# A helical minibinder against an ACT domain-containing protein

## The starting interface

The starting design was a 94-residue minibinder that laid helices 1 and 4 against a helix and neighboring strands of its target, an ACT domain-containing protein. All structures and outcomes described here were predicted by computation, and none was tested experimentally.

Target: MTPLPEAAITVSAVRPLDTLLRVAEEARLRRHVRVLTMSLQAMPTTGGSEIELHVQGGHRDVELLCARLRRLVDVRTVMAVPR

Starting binder: MDEEAELVLLLLKAAYKYLVKQAPDEQKPTIKRVYKRAVRLVKAEFAGEDSDDEEELKKLFESAPPGIKEIVRGLFKIAMRFVKRHREEREEEQ

A model of the two together, with the target as the first chain:
Amino acid sequence: MTPLPEAAITVSAVRPLDTLLRVAEEARLRRHVRVLTMSLQAMPTTGGSEIELHVQGGHRDVELLCARLRRLVDVRTVMAVPR
Amino acid sequence: MDEEAELVLLLLKAAYKYLVKQAPDEQKPTIKRVYKRAVRLVKAEFAGEDSDDEEELKKLFESAPPGIKEIVRGLFKIAMRFVKRHREEREEEQ
């Protein structure tokens, strides 16, 4: 049995609403990555915000999305964890 | 439902949940009405249906108290960005 691969992507960012929009735009351009859930939460302890995406897609396609997200000007970090 | 529509609705929900927490309690119902209109506008566009939601959102933005005007603008901007793109793509295919 081979379920569709899933991953959790965590994006740390400074301008949360603008960055959330840009993250969604990048995800839209990826035919082989489907976004299942999306959330945005303030992180008072770090002074920034955290965007969480739960996605379906192969490891390579998820890594390509993460690489694009890391290039966004307001993004501090991008971490992907397989599920 | 269209995968792009699902993505836009997820985006609107995430933005709404974040923005509404920043508003005074007495203004949260207004922000919720704006969010619901934005959701309906997106759903109508991707379903190929006419609606008055865009015009009603403009009215809600124009009448919004100064304290939440940027919140209302943010939700409206998100919805319109994807609605406008979808309209342009439909016209090009026809």

On binder helix 1, Leu7, Leu10, Ala14 and Tyr18 followed the target's surface from Val35 to Ala42. Binder Leu11 sat between the target helix and Met38, and Leu19 touched target Leu17. Binder Glu4 and Glu6 formed salt bridges with target Arg28 and Arg34, respectively. On helix 4, Arg81 and Phe82 covered target Leu21, Arg81 and Arg85 paired with target Glu25, and Glu89 paired with target Arg28.

Each round introduced mutations into the best binder so far, called the template.

## Between the target's helix and strands

After p.Glu4Tyr + p.Leu11Phe + p.Phe82Asn, the binder was predicted to hold the target far more loosely than the template did. Tyr4 could not keep the salt bridge to target Arg28, Phe11 lost target Leu21, and the small, polar Asn82 left the target helix altogether. Any of these losses could have contributed.

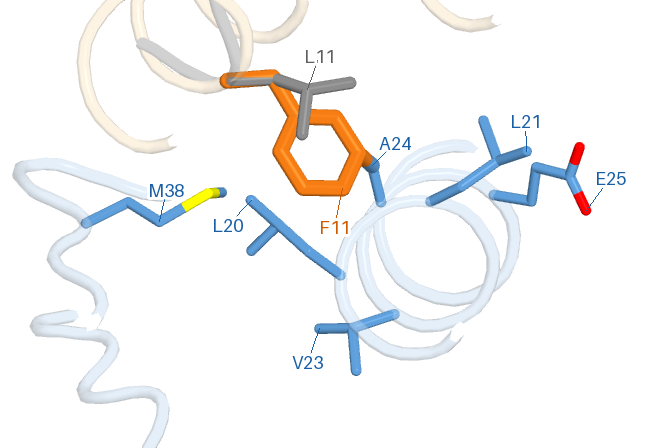
Binder p.Leu11Phe near target Leu20, Leu21, Ala24 and Met38, with the old side chain gray, the new one orange and target residues blue. Here and below, any dashes link polar atoms that lie close in one sampled model; the text follows the consensus of the predictions, so the two can differ.

Against the template, p.Leu11Pro + p.Arg81Leu was computed to bind much worse. Pro11 lost target Leu21, while Leu81 kept it but gave up the salt bridge to target Glu25. Proline, which lacks a backbone amide hydrogen, may also have disturbed helix 1.

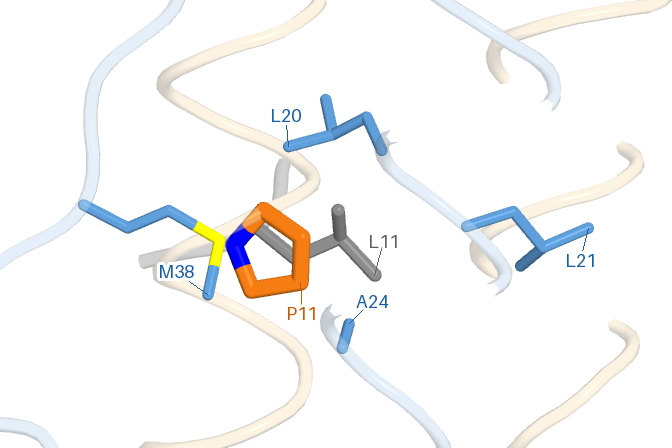
Binder p.Leu11Pro with target Leu20, Leu21, Ala24 and Met38.

With p.Ala14Val + p.Arg85Lys, predicted binding fell sharply. Val14 added target Leu20 and Leu40 to alanine's partners, Met38 and Ser39, yet binder Leu7 and Leu10 lost target Val35. The branched side chain may have pushed helix 1 away from the strand. Lys85 also lost the salt bridge to target Glu25.

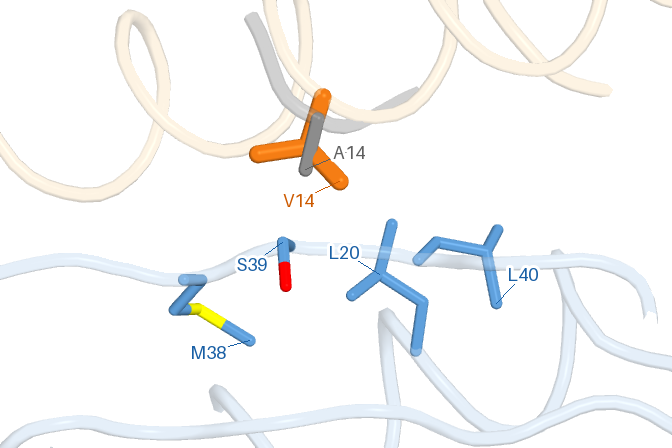
Binder p.Ala14Val with target Leu20, Met38, Ser39 and Leu40.

For p.Glu3Arg + p.Glu6Leu + p.Leu7Met, modelled binding deteriorated. Position 3, previously marginal, gained hydrogen bonds to the target backbone, and Met7 exchanged target Arg28 for Ala27. However, the salt bridges from binder positions 4 and 6 disappeared, suggesting that this arginine-rich patch preferred acidic partners.

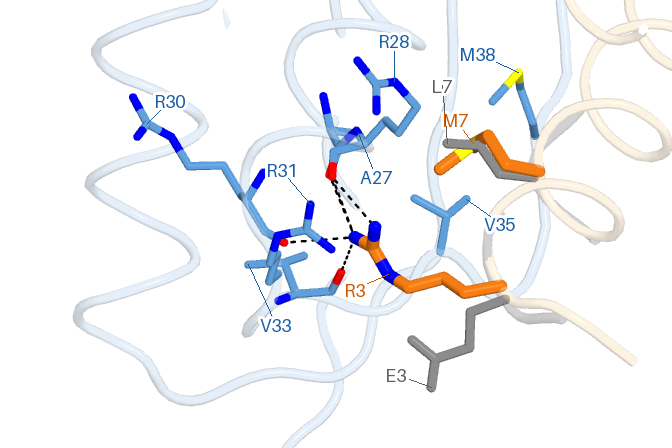
Binder p.Glu3Arg + p.Leu7Met with target Ala27, Arg28, Arg30, Arg31, Val33 and Val35.

In the template, p.Leu11Met + p.Arg81Leu + p.Phe82Tyr appeared unfavorable to predicted binding. Met11 lost target Leu20, and Leu81 again removed a salt bridge to target Glu25. Tyr82 hydrogen-bonded to that glutamate but no longer lay against target Arg28.

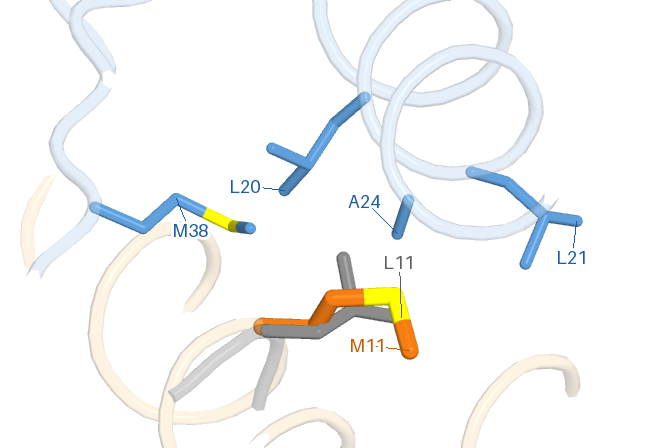
Binder p.Leu11Met with target Leu20, Leu21, Ala24 and Met38.

The p.Leu10Gln + p.Leu19Gln variant was expected to bind far less tightly than the template. Leu10 had rested on target Val35 and Thr37, whereas Gln10 only grazed the strand. Gln19 still met target Leu17. Polar amides were probably poor covers for these largely nonpolar surfaces.

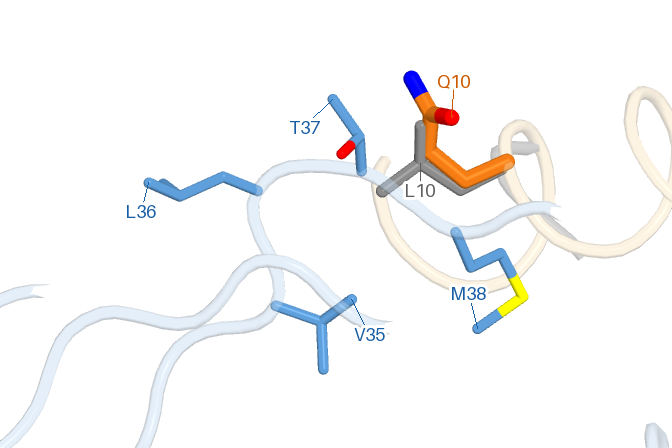
Binder p.Leu10Gln with target Val35, Leu36, Thr37 and Met38.

## The target helix from Leu17 to Arg28

After p.Leu19Asp + p.Arg81Lys, the binder's modelled hold was looser than the template's. Lys81 preserved arginine's contacts with target Leu21 and Glu25, including the salt bridge. The short, charged Asp19 scarcely reached target Leu17, making it the likelier cause, although neither mutation was tried alone.

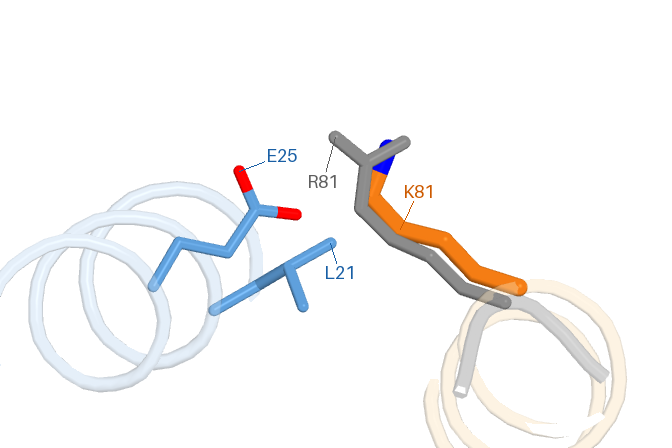
Binder p.Arg81Lys with target Leu21 and Glu25.

Compared with the template, p.Glu4Asp + p.Arg85Ile + p.Glu89Lys was predicted to bind better, and it became the new template. Asp4 kept the salt bridge to target Arg28. Ile85 gave up the pairing with target Glu25 but lay against Arg28 without a competing positive charge, a plausible benefit. Lys89, however, replaced a salt bridge to that same arginine with a like charge, so charge alone did not explain the gain. Elsewhere, binder Leu7, Tyr18 and Lys77 gained contacts with target Ala24, Gln41 and Leu21, respectively.

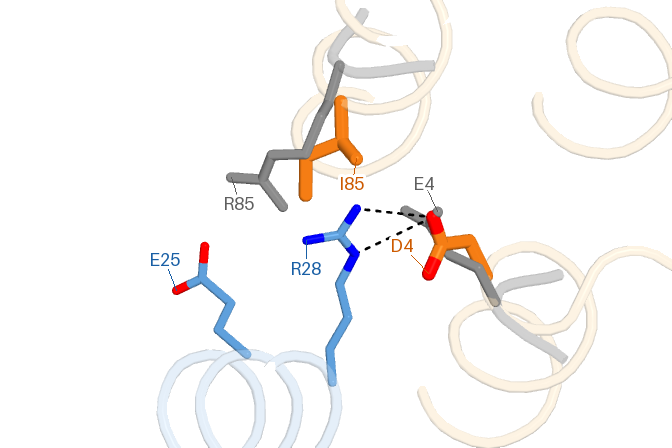
Binder p.Glu4Asp + p.Arg85Ile with target Glu25 and Arg28.

## Binder helix 1 and its margins

With p.Asp4Trp + p.Leu7Trp + p.Leu10Phe, computed binding dropped far below that of the new template. Trp4 forfeited the salt bridge to target Arg28, Trp7 exchanged that arginine for target Met38, and Phe10 lost target Val35. Binder Ala14 also left the strand, as though the large rings prevented a close approach.

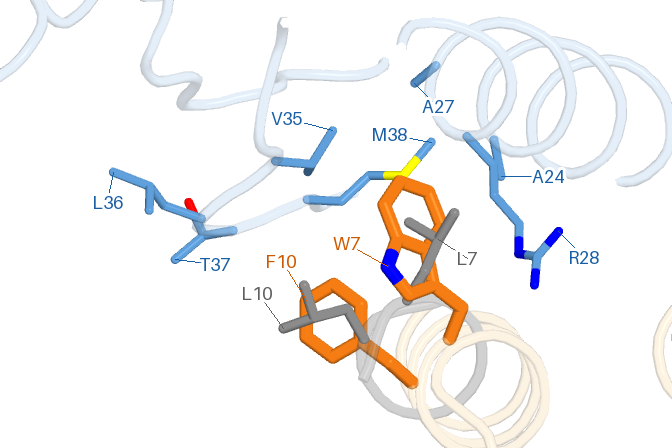
Binder p.Leu7Trp + p.Leu10Phe with target Ala24, Arg28, Val35, Thr37 and Met38.

For p.Gln22Glu + p.Phe46Tyr, predicted binding deteriorated greatly. Binder position 22 only brushed target Ala42 before and after, and position 46, on helix 2, had no stable target partner in either form. The contacts did not explain so large a loss.

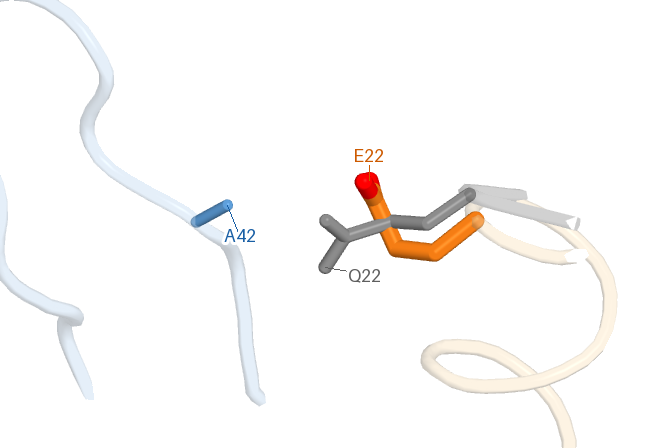
Binder p.Gln22Glu with target Ala42.

Placed in the template, p.Leu11Glu + p.Ala15Gly + p.Tyr18Lys seemed highly unfavorable to modelled binding. The variant could not be positioned reliably, so its contacts were unknown. Charges replaced Leu11, which had faced a nonpolar patch, and Tyr18, which had covered target Pro16 and Leu40 through Ala42. Glycine may also have loosened the helix.

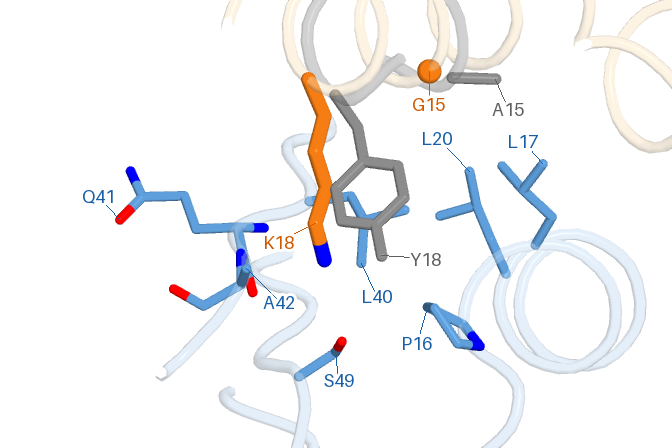
Binder p.Ala15Gly + p.Tyr18Lys, laid onto the earlier design's pose, with target Pro16, Leu17, Leu20, Leu40 and Ala42.

The p.Asp4Asn + p.Ala14Lys + p.Gly74Phe variant was expected to bind much less tightly than the template. Again, no trustworthy arrangement emerged. Asn4 removed a charge that had paired with target Arg28, Lys14 may have been too long to fit against target Met38 and Ser39, and Phe74 added bulk where glycine had skimmed target Leu17.

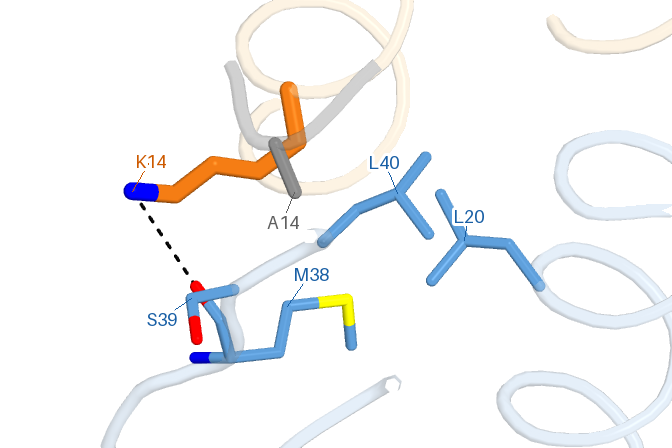
Binder p.Ala14Lys with target Leu20, Met38, Ser39 and Leu40.

After p.Glu3Pro + p.Asp52Asn, the binder was predicted to hold on about as tightly as the template, which was retained. Neither position had a lasting target contact before or after. Proline is generally easier to accommodate at the start of a helix than in its middle.

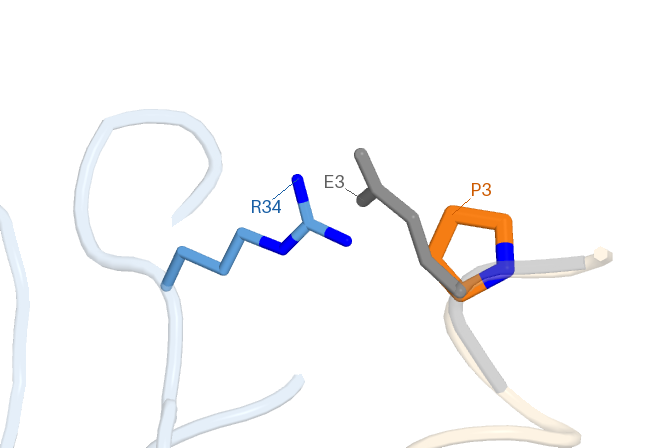
Binder p.Glu3Pro with target Arg34.

Relative to the template, p.Leu7Glu + p.Gln22Arg was computed to bind far worse. Leu7 had nestled among target Ala24, Arg28 and Val35, which Glu7 hardly touched despite the nearby positive charge. Arg22 remained at the fringe of target Ala42. Lost nonpolar packing was a plausible cause, although both rounds that altered position 22 fared badly.

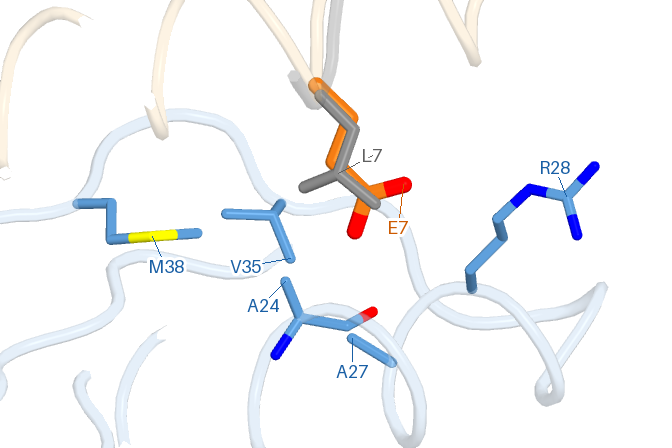
Binder p.Leu7Glu with target Ala24, Ala27, Arg28, Val35 and Met38.

## Around target Leu17 and Leu20

With p.Ala15Val + p.Tyr18Arg + p.Leu19Phe, predicted binding went down. Val15 made fuller contact with target Leu17 and Phe19 additionally reached target Leu40, but Arg18 lost the tyrosine's contact with target Pro16. The added packing may not have compensated for removing that ring.

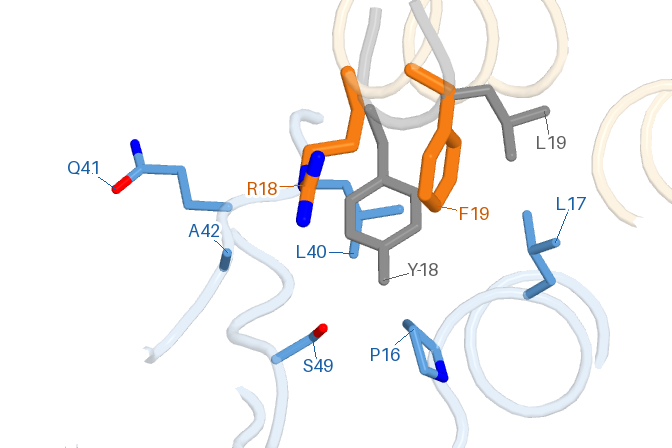
Binder p.Tyr18Arg + p.Leu19Phe with target Pro16, Leu17, Leu40, Gln41 and Ala42.

The pair p.Leu11Ala + p.Lys21Ala appeared favorable to computed binding, and this variant became the template. Ala11 only grazed target Leu20, Ala24 and Met38, against which leucine had packed, but binder Leu7 gained target Ala27 and Phe82 gained target Ala24. A small, helix-favoring residue may have let its neighbors settle closer. Binder position 21 had no steady target partner in either form, though an indirect contribution could not be excluded.

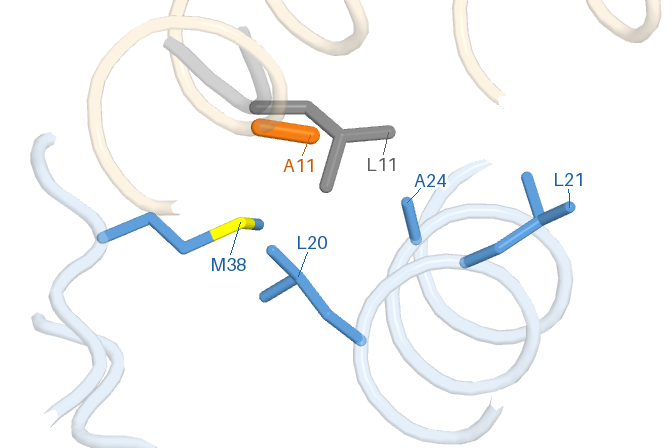
Binder p.Leu11Ala with target Leu20, Leu21, Ala24 and Met38.

The p.Leu19Met + p.Ile85Glu variant was expected to bind less tightly than this template. Met19 kept the contact with target Leu17, while Glu85 lost isoleucine's contact with target Arg28 and formed no salt bridge in return. Packing against that arginine seemed more useful here than offering an opposite charge.

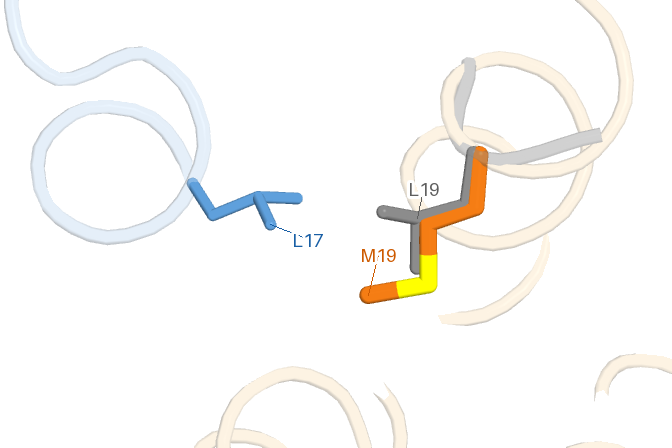
Binder p.Leu19Met with target Leu17.

After p.Lys17Asn + p.Thr30Ser, the modelled hold was about as tight as the template's, and the mutations were not kept. Neither binder position engaged the target steadily before or after. Some helix 4 contacts, including the salt bridge from Arg73 to target Asp18, disappeared without evident cost.

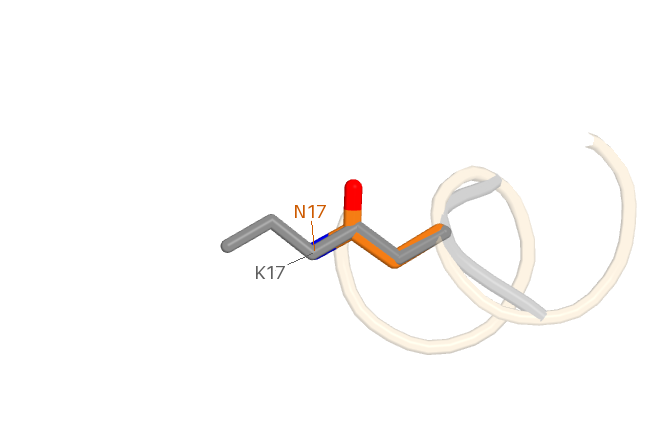
Binder p.Lys17Asn, with no target residue close enough to be drawn.

## The whole interface

The best design carried p.Glu4Asp + p.Leu11Ala + p.Lys21Ala + p.Arg85Ile + p.Glu89Lys. It was predicted to bind far better than the starting design, with a confidently modelled interface.

Final binder: MDEDAELVLLALKAAYKYLVAQAPDEQKPTIKRVYKRAVRLVKAEFAGEDSDDEEELKKLFESAPPGIKEIVRGLFKIAMRFVKIHREKREEEQ

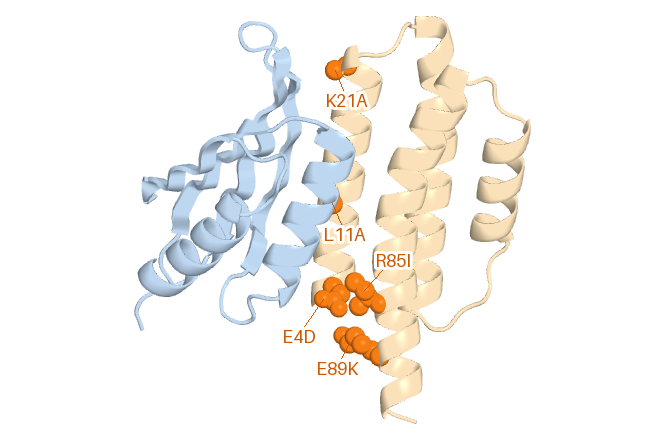
The final complex, with the target pale blue, the binder pale orange and side chains that differ from the start as orange spheres.

On binder helix 1, the predictions favored leucines at positions 7 and 10 over target Val35, tyrosine at 18 against target Pro16 and Leu40, and leucine at 19 on target Leu17. Between these, they favored alanines at 11 and 14. Acidic residues at 4 and 6 complemented target Arg28 and Arg34.

On helix 4, the favored design offered a positive side chain at 81 to target Glu25, phenylalanine at 82 to target Leu21, Ala24 and Arg28, and isoleucine at 85 to that same arginine. Binder Arg73 and Lys77 paired with target Asp18, and Ile78 touched target Leu21, but these positions were never varied.

The predictions disfavored variants with large rings at binder positions 4, 7, 10 and 11, larger residues at 14, proline in the middle of helix 1, or polar replacements for the interface leucines and aromatics. Because mutations always came in groups, each preference remained an inference. Together they pointed to a close-fitting nonpolar face, with small side chains at its center and salt bridges at its rim.